Q: The target is a rhodanese domain-containing protein from Bacillota, possibly just one domain of it: MNDKKIELLTTYLSLYIDHHTVLADMQNATGKYVVLDVRNAPAQVKKDQIKGAIAMPAKDLATRIGELDPAKTYVVYDWTGGTTLGKTALLVLLSAGFEAYELAGALEGWKGMQLPVETLAD

The starting minibinder is: SPMEDTLREQRADIEEIIRIIEAVERSGSPGAASRVRRLKLILRMLIDEYNYLKRRYDEEQRQ

Predicted starting complex, target first:
């Protein structure tokens, strides 16, 4: 009865990557993870991003998929994780055969942990 | 303002996706159901982001 719910939730939770895994990759300069900012707003509205992230609006990802390196693992994030931007971007990446995760806590959680960000220029 | 411009643009995008969904549904073509499901995912993410930014804008106007 509950086996399908347990399987679904286990799979769902496996779609996330924690901030400390991404941070460790940055600090060690391992270059395993590429972080994508999938927010669909211009720099003046976004204000900042995770340090080293690549702007890749979720609405543009499917058309720009050829820019991505299939040897890399992609980490997508949106504003709060409460919208479907990150999940829609993740679906596009997984459907194209990439290894990818959504960042647990999104930008809001990253900033709440006082982790490295960079200001977006006008 | 950049926020007002962004909200306007996102609303226009939402309205356009709705029109496309309706057109695909009217076509009755093979694969219409699958394409509509995909388009509805796009629509949902645009609505979610619009609602988030609208709330942020409204909060900023009260300051």
């Amino acid at each position: 009865m509950n086996d399908k719910k347990i399987e679904l939730l286990t799979t769902y939770l496996s779609l996330y990557i924690d901030h400390h895994t991404v941070l460790a990759d940055m600090q060690n300069a391992t270059g395993k993870y590429v972080v994508l900012d999938v927010r669909n707003a211009p720099a003046q509205v976004k204000k900042d991003q995770i340090k080293g992230a690549i702007a890749m609006p979720a609405k543009d990802l499917a058309t720009r998929i050829g820019e991505l390196d299939p040897a890399k693992t992609y980490v997508v994030y949106d504003w709060t994780g409460g919208t479907t931007l990150g999940k829609t971007a993740l679906l596009v990446l997984l459907s194209a055969g990439f290894e990818a995760y959504e960042l647990a806590g999104a930008l809001e959680g990253w900033k709440g942990m006082q982790l490295p960000v960079e200001t977006l220029a006008d | 303002s950049p926020m007002e411009d962004t909200l306007r643009e996102q609303r226009a995008d939402i309205e356009e996706i709705i029109r496309i969904i309706e057109a695909v549904e009217r076509s009755g073509s093979p694969g219409a159901a699958s394409r509509v499901r995909r388009l509805k995912l796009i629509l949902r993410m645009l609505i979610d982001e619009y609602n988030y930014l609208k709330r942020r804008y409204d909060e900023e106007q009260r300051q």

A: Every structure and effect discussed here is computed by structure prediction rather than measured.

Q: The binder's L41, in its second helix, only grazes the target's T88 and L91. Does L41N impair predicted binding?

A: No, predicted binding is left about as it was. Asparagine makes the same faint contacts, so this edge position seems not to need a hydrophobic side chain. The starting sequence remains the working design.

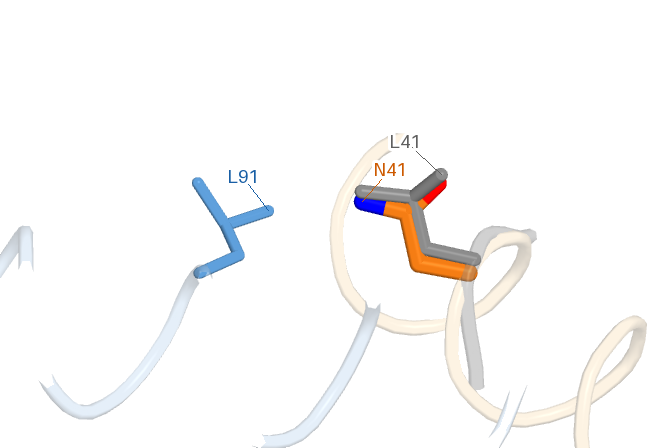
L41N beside the target's L91, with the old side chain in gray, the new one in orange and the target in blue. These views use one predicted model apiece and draw its polar contacts as dashes; some don't hold up in repeat predictions, and the text doesn't count them.

Q: The binder's Y52 lies against the target's W79 and T80. Tell me plainly whether Y52F helps or harms in the predictions.

A: Neither, really, and it is not kept. Phenylalanine rests on the same residues, which suggests the hydroxyl is dispensable. A hydrogen bond from the binder's R56 to the backbone of the target's V45 disappears at no evident cost.

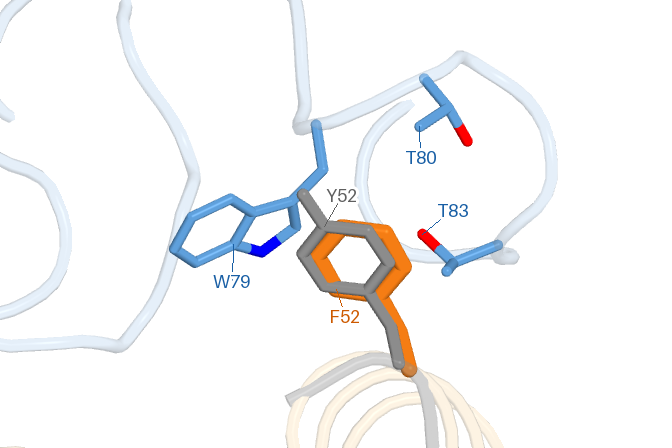
Y52F with the target's W79, T80 and T83.

Q: The binder's E49 hydrogen-bonds to the target's W79 and to N40, including its backbone, and fits against both and L85. Statement: E49Y would impair recognition of the target. True?

A: True, predicted recognition is severely impaired, and the binder can no longer be placed with confidence. A bulky ring probably cannot fit this site or reproduce the carboxylate's hydrogen bonds. E49 stays.

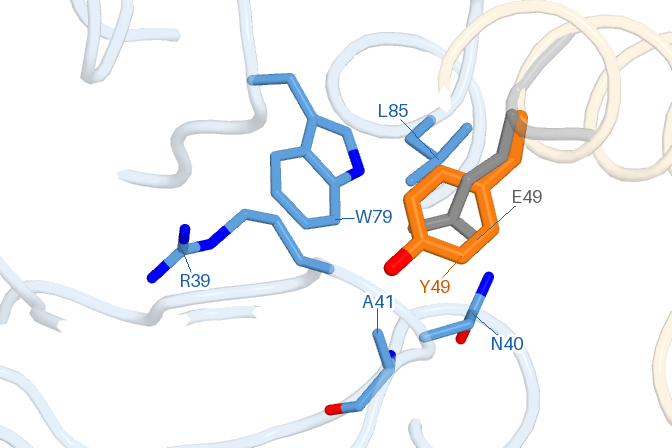
E49Y laid onto the earlier pose, near the target's N40, W79 and L85.

Q: Next come Q10G, S34A and L41N together. The binder's Q10 brushes the target's N40, S34 has no lasting contact, and L41 skims T88 and L91. Do they impair modelled binding?

A: No, it is essentially unchanged, so the working design stands. G10 loses the touch on N40, A34 makes no stable contact, and N41 sits much as leucine does. These positions appear to contribute little.

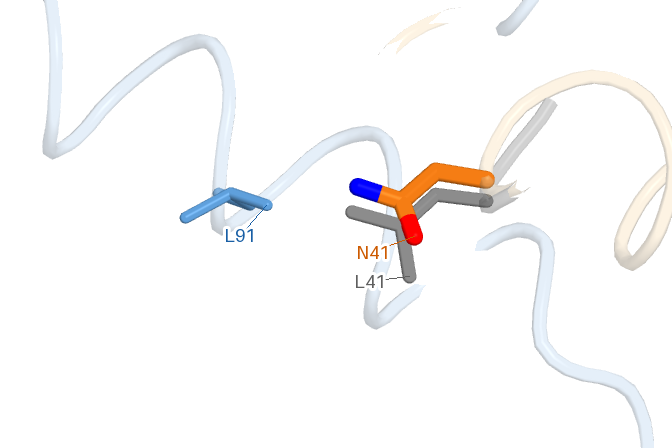
L41N beside the target's L91.

Q: Consider T6S, E49N and Y52Q. The binder's T6 rests on the target's P42 and V45, E49 bonds to N40 and W79, and Y52 covers W79 and T80. Is the combination predicted to help or harm?

A: It harms greatly, leaving no reliable pose, and is dropped. Asparagine is shorter than glutamate and uncharged, glutamine lacks a ring, and serine loses a methyl group. Any of these could matter, and this variant cannot separate them.

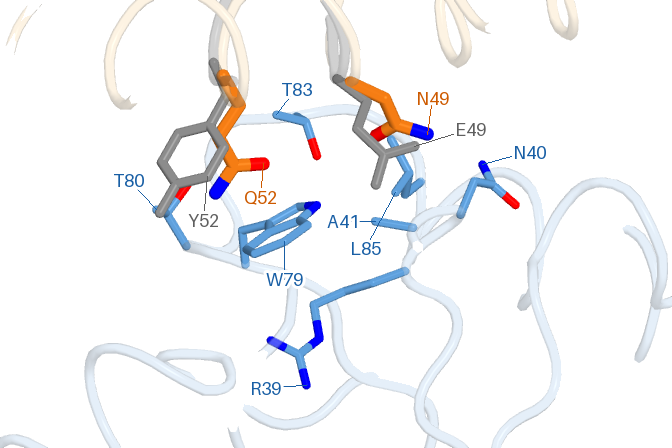
E49N and Y52Q laid onto the earlier pose, near the target's N40, W79, T80 and L85.

Q: The binder's S29 is in the loop between its helices, without steady target contact. Statement: S29R would impair recognition. True?

A: Not true; predicted recognition holds steady. Arginine finds no partner on the target either, which probably explains the indifference. It is not carried forward.

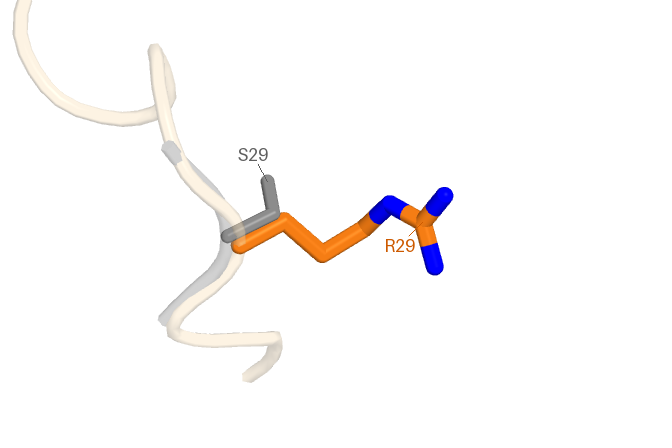
S29R, with no target residue close enough to be drawn.

Q: Now Q10M, R44Q and D48Y. The binder's Q10 grazes the target's N40, and R44 leans on T84. D48 sits against T83 and hydrogen-bonds to T84's side chain and backbone. Do these mutations impair predicted binding?

A: Yes, it is impaired, and they are set aside. Y48 touches T83 and T84 but lacks the hydrogen bonds, Q44 hardly reaches T84, and M10 has no stable contact. Losing aspartate's polar grip on this target loop is a plausible cause, though it is not isolated.

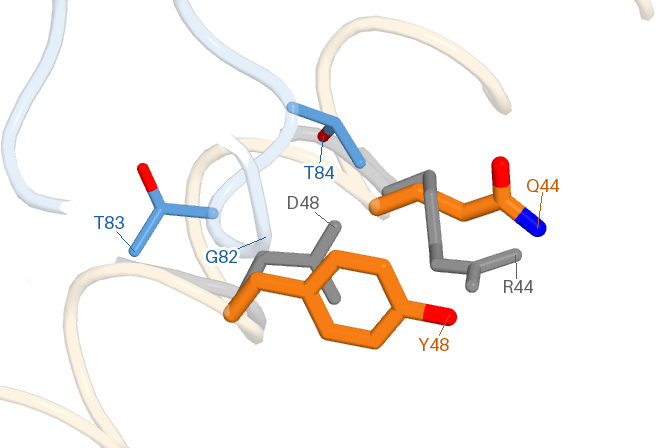
D48Y and R44Q with the target's G82, T83 and T84.

Q: The binder's M45 nestles among the target's A58, K59, L85 and T88. Plainly, is M45D expected to help or harm?

A: It harms, so methionine stays. Aspartate gains hydrogen bonds to T84 and T88 and contacts L85, but no longer reaches A58 or K59. The new bonds apparently do not repay the loss of a long, nonpolar side chain and the cost of putting a charge beside a leucine.

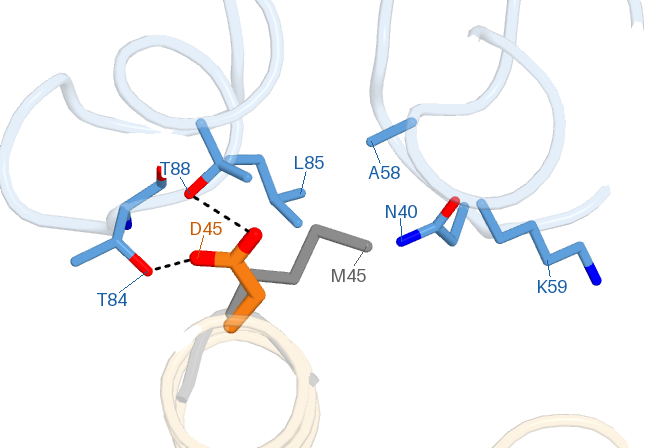
M45D among the target's A58, K59, T84, L85 and T88.

Q: Back to the binder's Y52, on the target's W79 and T80. Statement: Y52K would impair recognition. True?

A: True, predicted recognition falls sharply, with no dependable pose, and the mutation is discarded. Since phenylalanine is tolerated here, the likely need is a broad aromatic face against the tryptophan, which a flexible, charged lysine cannot offer.

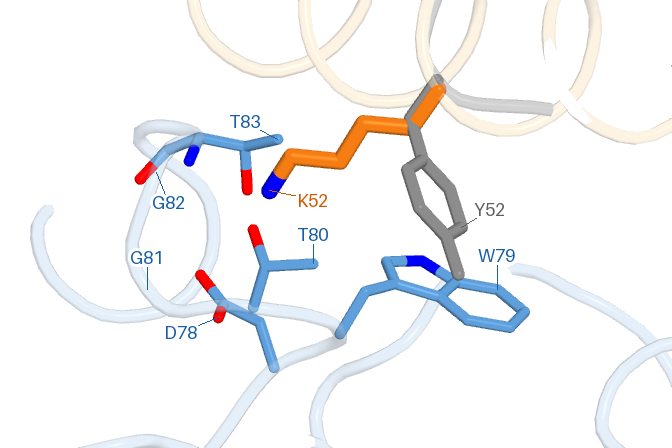
Y52K laid onto the earlier pose, near the target's W79, T80 and T83.

Q: Does E49Q, at the binder glutamate that bonds to the target's N40 and W79, impair modelled binding?

A: Yes, drastically. The complex becomes uncertain, and E49 is retained. Glutamine is nearly the same size, but replaces a charged oxygen with a hydrogen-bond donor. The site therefore seems to need the carboxylate itself, probably to accept bonds from N40 and the ring NH of W79.

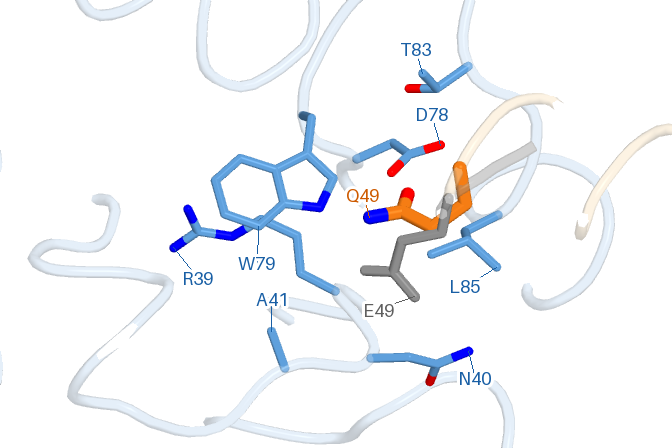
E49Q with the target's R39, N40, W79 and L85.

Q: Take D13P, M45Q and L46F. The binder's D13 has no settled contact, M45 lies among the target's A58, K59, L85 and T88, and L46 just touches N40. Do the predictions say help or harm?

A: Harm, and none is kept. Q45 holds L85 and T88 but loses A58 and K59, while F46 now meets K59. The binder's D48 also loses its bond to the T84 backbone. A more polar residue at 45 could be responsible, as could P13, which has no steady target contact but may distort the first helix.

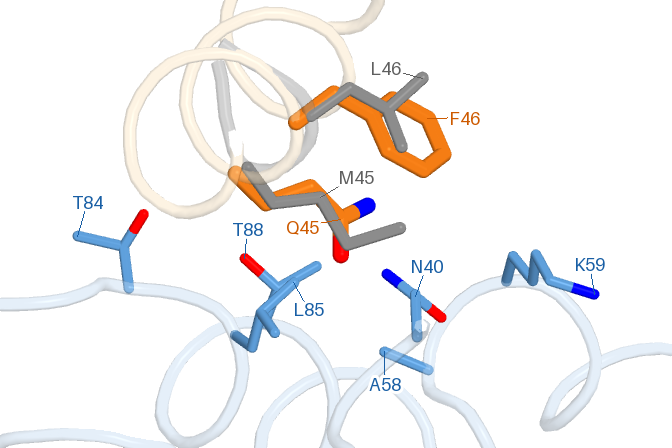
M45Q and L46F with the target's N40, A58, K59, L85 and T88.

Q: In the binder, E9 makes no lasting contact, L41 skims the target's T88 and L91, and E49 bonds to N40 and W79. Statement: E9R, L41M and E49Q together would impair recognition. True?

A: True, the predicted loss is large, no convincing pose emerges, and the variant is dropped. E49Q does this alone, so it is probably explanation enough, and the other mutations do not rescue it.

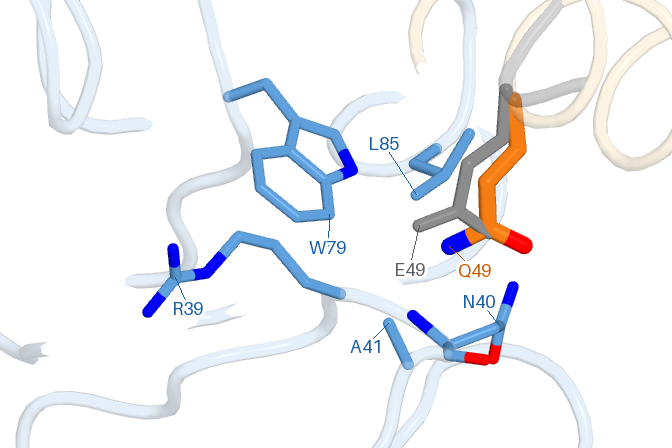
E49Q laid onto the earlier pose, near the target's N40, W79 and L85.

Q: What about E22V, R38F and Y52F? The binder's E22 and R38 have no steady contacts, and Y52 lies on the target's W79 and T80. Do they impair predicted binding?

A: No, they improve it, and this becomes the working design. F38 settles on the target's V92, F52 keeps W79 and T80, and V22 makes no stable contact. The binder's D13 gains a salt bridge with K59 and its T6 reaches A41, while its R56 loses the bond to V45. Y52F alone is neutral, so the new nonpolar contact and salt bridge are plausible contributors, but no single mutation can be credited.

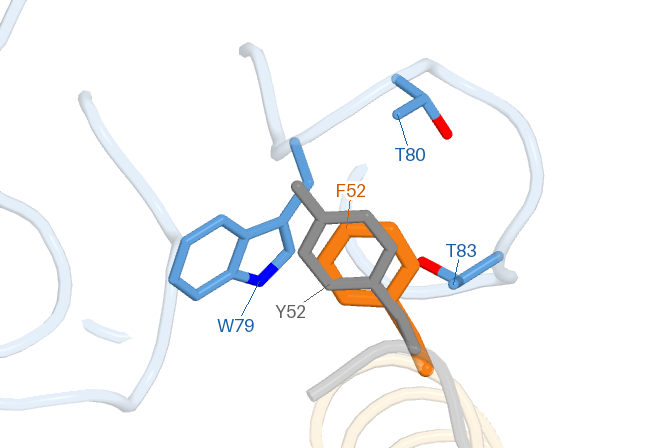
Y52F with the target's W79, T80 and T83.

Q: From that design, take M3S, L46K and F52L. The binder's M3 rests on the target's V45, L46 brushes N40 and K59, and F52 covers W79 and T80. Is the predicted effect help or harm?

A: Severe harm, with no trustworthy pose, so the working design is unchanged. Leucine is hydrophobic but lacks the ring that seems to suit W79. Serine also offers V45 less surface, and lysine brings a like charge near K59, so the cause is uncertain.

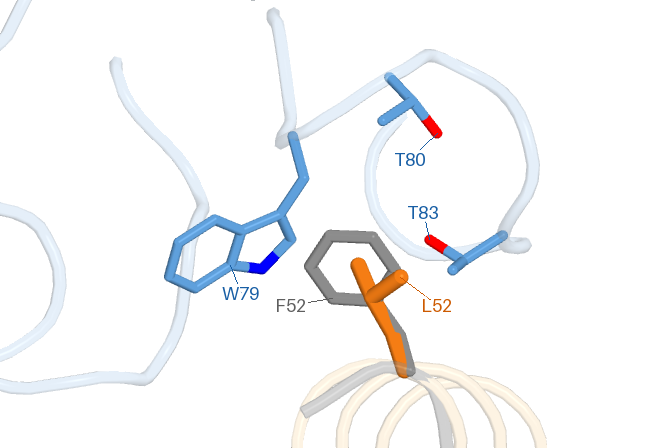
F52L laid onto the earlier pose, near the target's W79, T80 and T83.

Q: The binder's L41 grazes the target's T88 and L91, R44 now only grazes T84, and F52 lies on W79 and T80. Statement: L41I, R44Q and F52K would impair recognition. True?

A: True, predicted recognition is far poorer and the binder's placement is unresolved. They are not adopted. Lysine at 52 has this effect alone in the starting design, making it the likeliest cause.

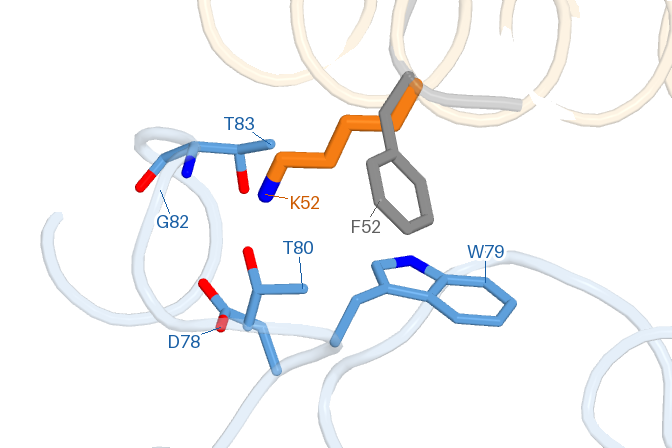
F52K laid onto the earlier pose, near the target's W79, T80 and T83.

Q: Next are I17T, E25R and L41N. The binder's I17 and E25, in the first helix, have no lasting target contact, and L41 lightly touches T88 and L91. Do they impair modelled binding?

A: No, it improves, and all are carried into the working design. T17 and R25 make no stable contact, N41 keeps the light touches, and the binder's F38 actually loses its hold on V92. The contacts do not explain the gain.

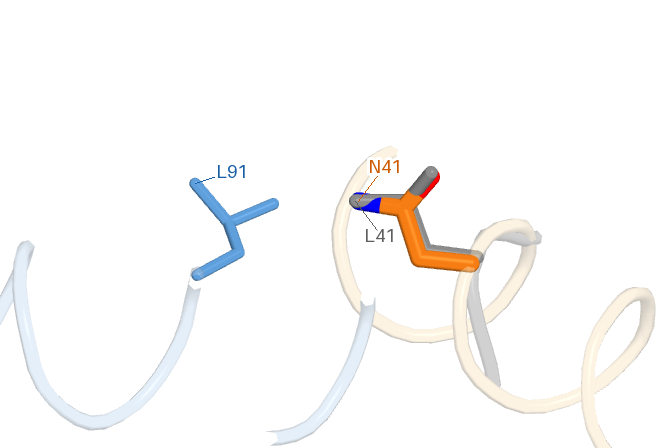
L41N beside the target's L91.

Q: Consider N41Q, M45F and F52M. The binder's N41 skims the target's T88 and L91, M45 fits among A58, K59, L85 and T88, and F52 covers W79 and T80. Are they predicted to help or harm?

A: They harm heavily, yield no credible pose and are left behind. A rigid ring may crowd the space methionine fills at 45, while 52 again loses its aromatic face. Their effects cannot be told apart here.

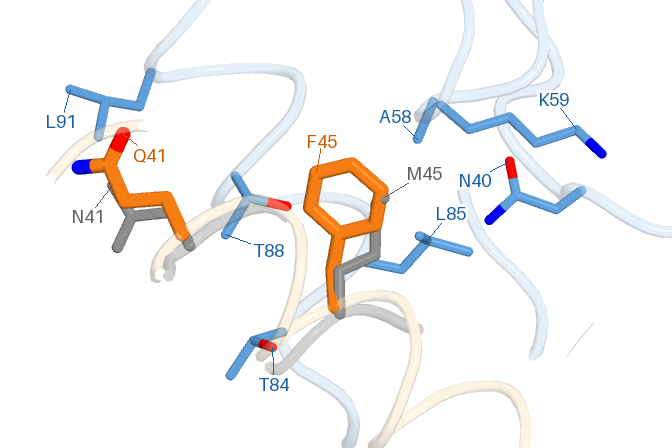
M45F and N41Q with the target's A58, K59, L85, T88 and L91.

Q: The binder's I18, in the first helix, has no steady target contact. Statement: I18K would impair recognition. True?

A: Not true; predicted recognition improves, and the mutation is kept. Lysine has no steady contact either, so the interface offers no direct explanation. An effect on the binder's own helix or surface charge is possible, but speculative.

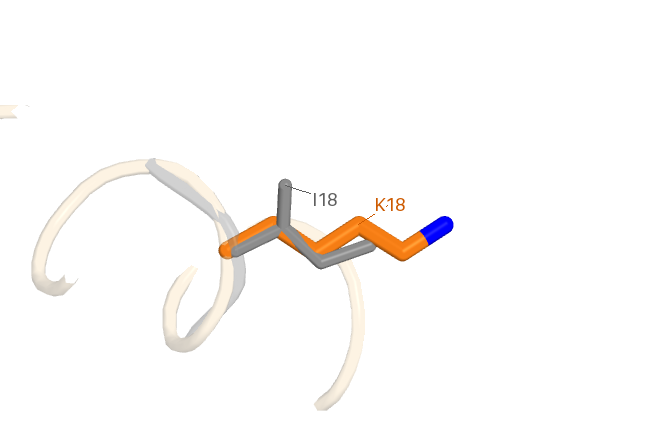
I18K, with no target residue close enough to be drawn.

Q: Which design is best overall?

A: That last variant, which carries I17T, I18K, E22V, E25R, R38F, L41N and Y52F. It is predicted to bind far better than the start, with a confidently modelled interface. Its sequence is: SPMEDTLREQRADIEETKRIIVAVRRSGSPGAASRVRFLKNILRMLIDEYNFLKRRYDEEQRQ

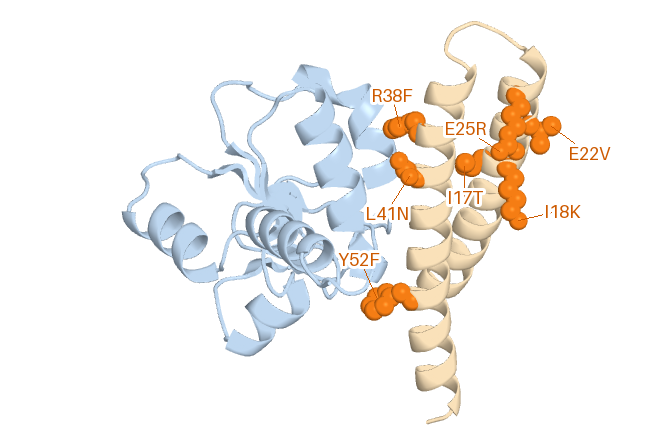
The final complex, with the target in pale blue, the binder in pale orange and the side chains that differ from the start as orange spheres.

Q: What does this target want from a binder?

A: The predictions favor a core of contacts from the binder's second helix. Glutamate at 49 bonds to the target's N40 and W79. An aromatic ring at 52, tyrosine or phenylalanine, covers W79 and T80, with L53 also against W79. Flexible, nonpolar methionine at 45 fits among A58, K59, L85 and T88. Aspartate at 48 bonds to T84, though it is only ever changed alongside other mutations.

Around that core, the binder's P2, M3 and T6 rest on the target's Q44, V45 and P42, respectively. In the final model, D13 pairs with K59 and F38 lies on A62, but their individual worth is unknown. Position 41 accepts leucine or asparagine, and some gains come from changes outside the contact surface.

The predictions argue against replacing E49, even with glutamine, against giving up the ring at 52, and against aspartate or probably other polar side chains at 45.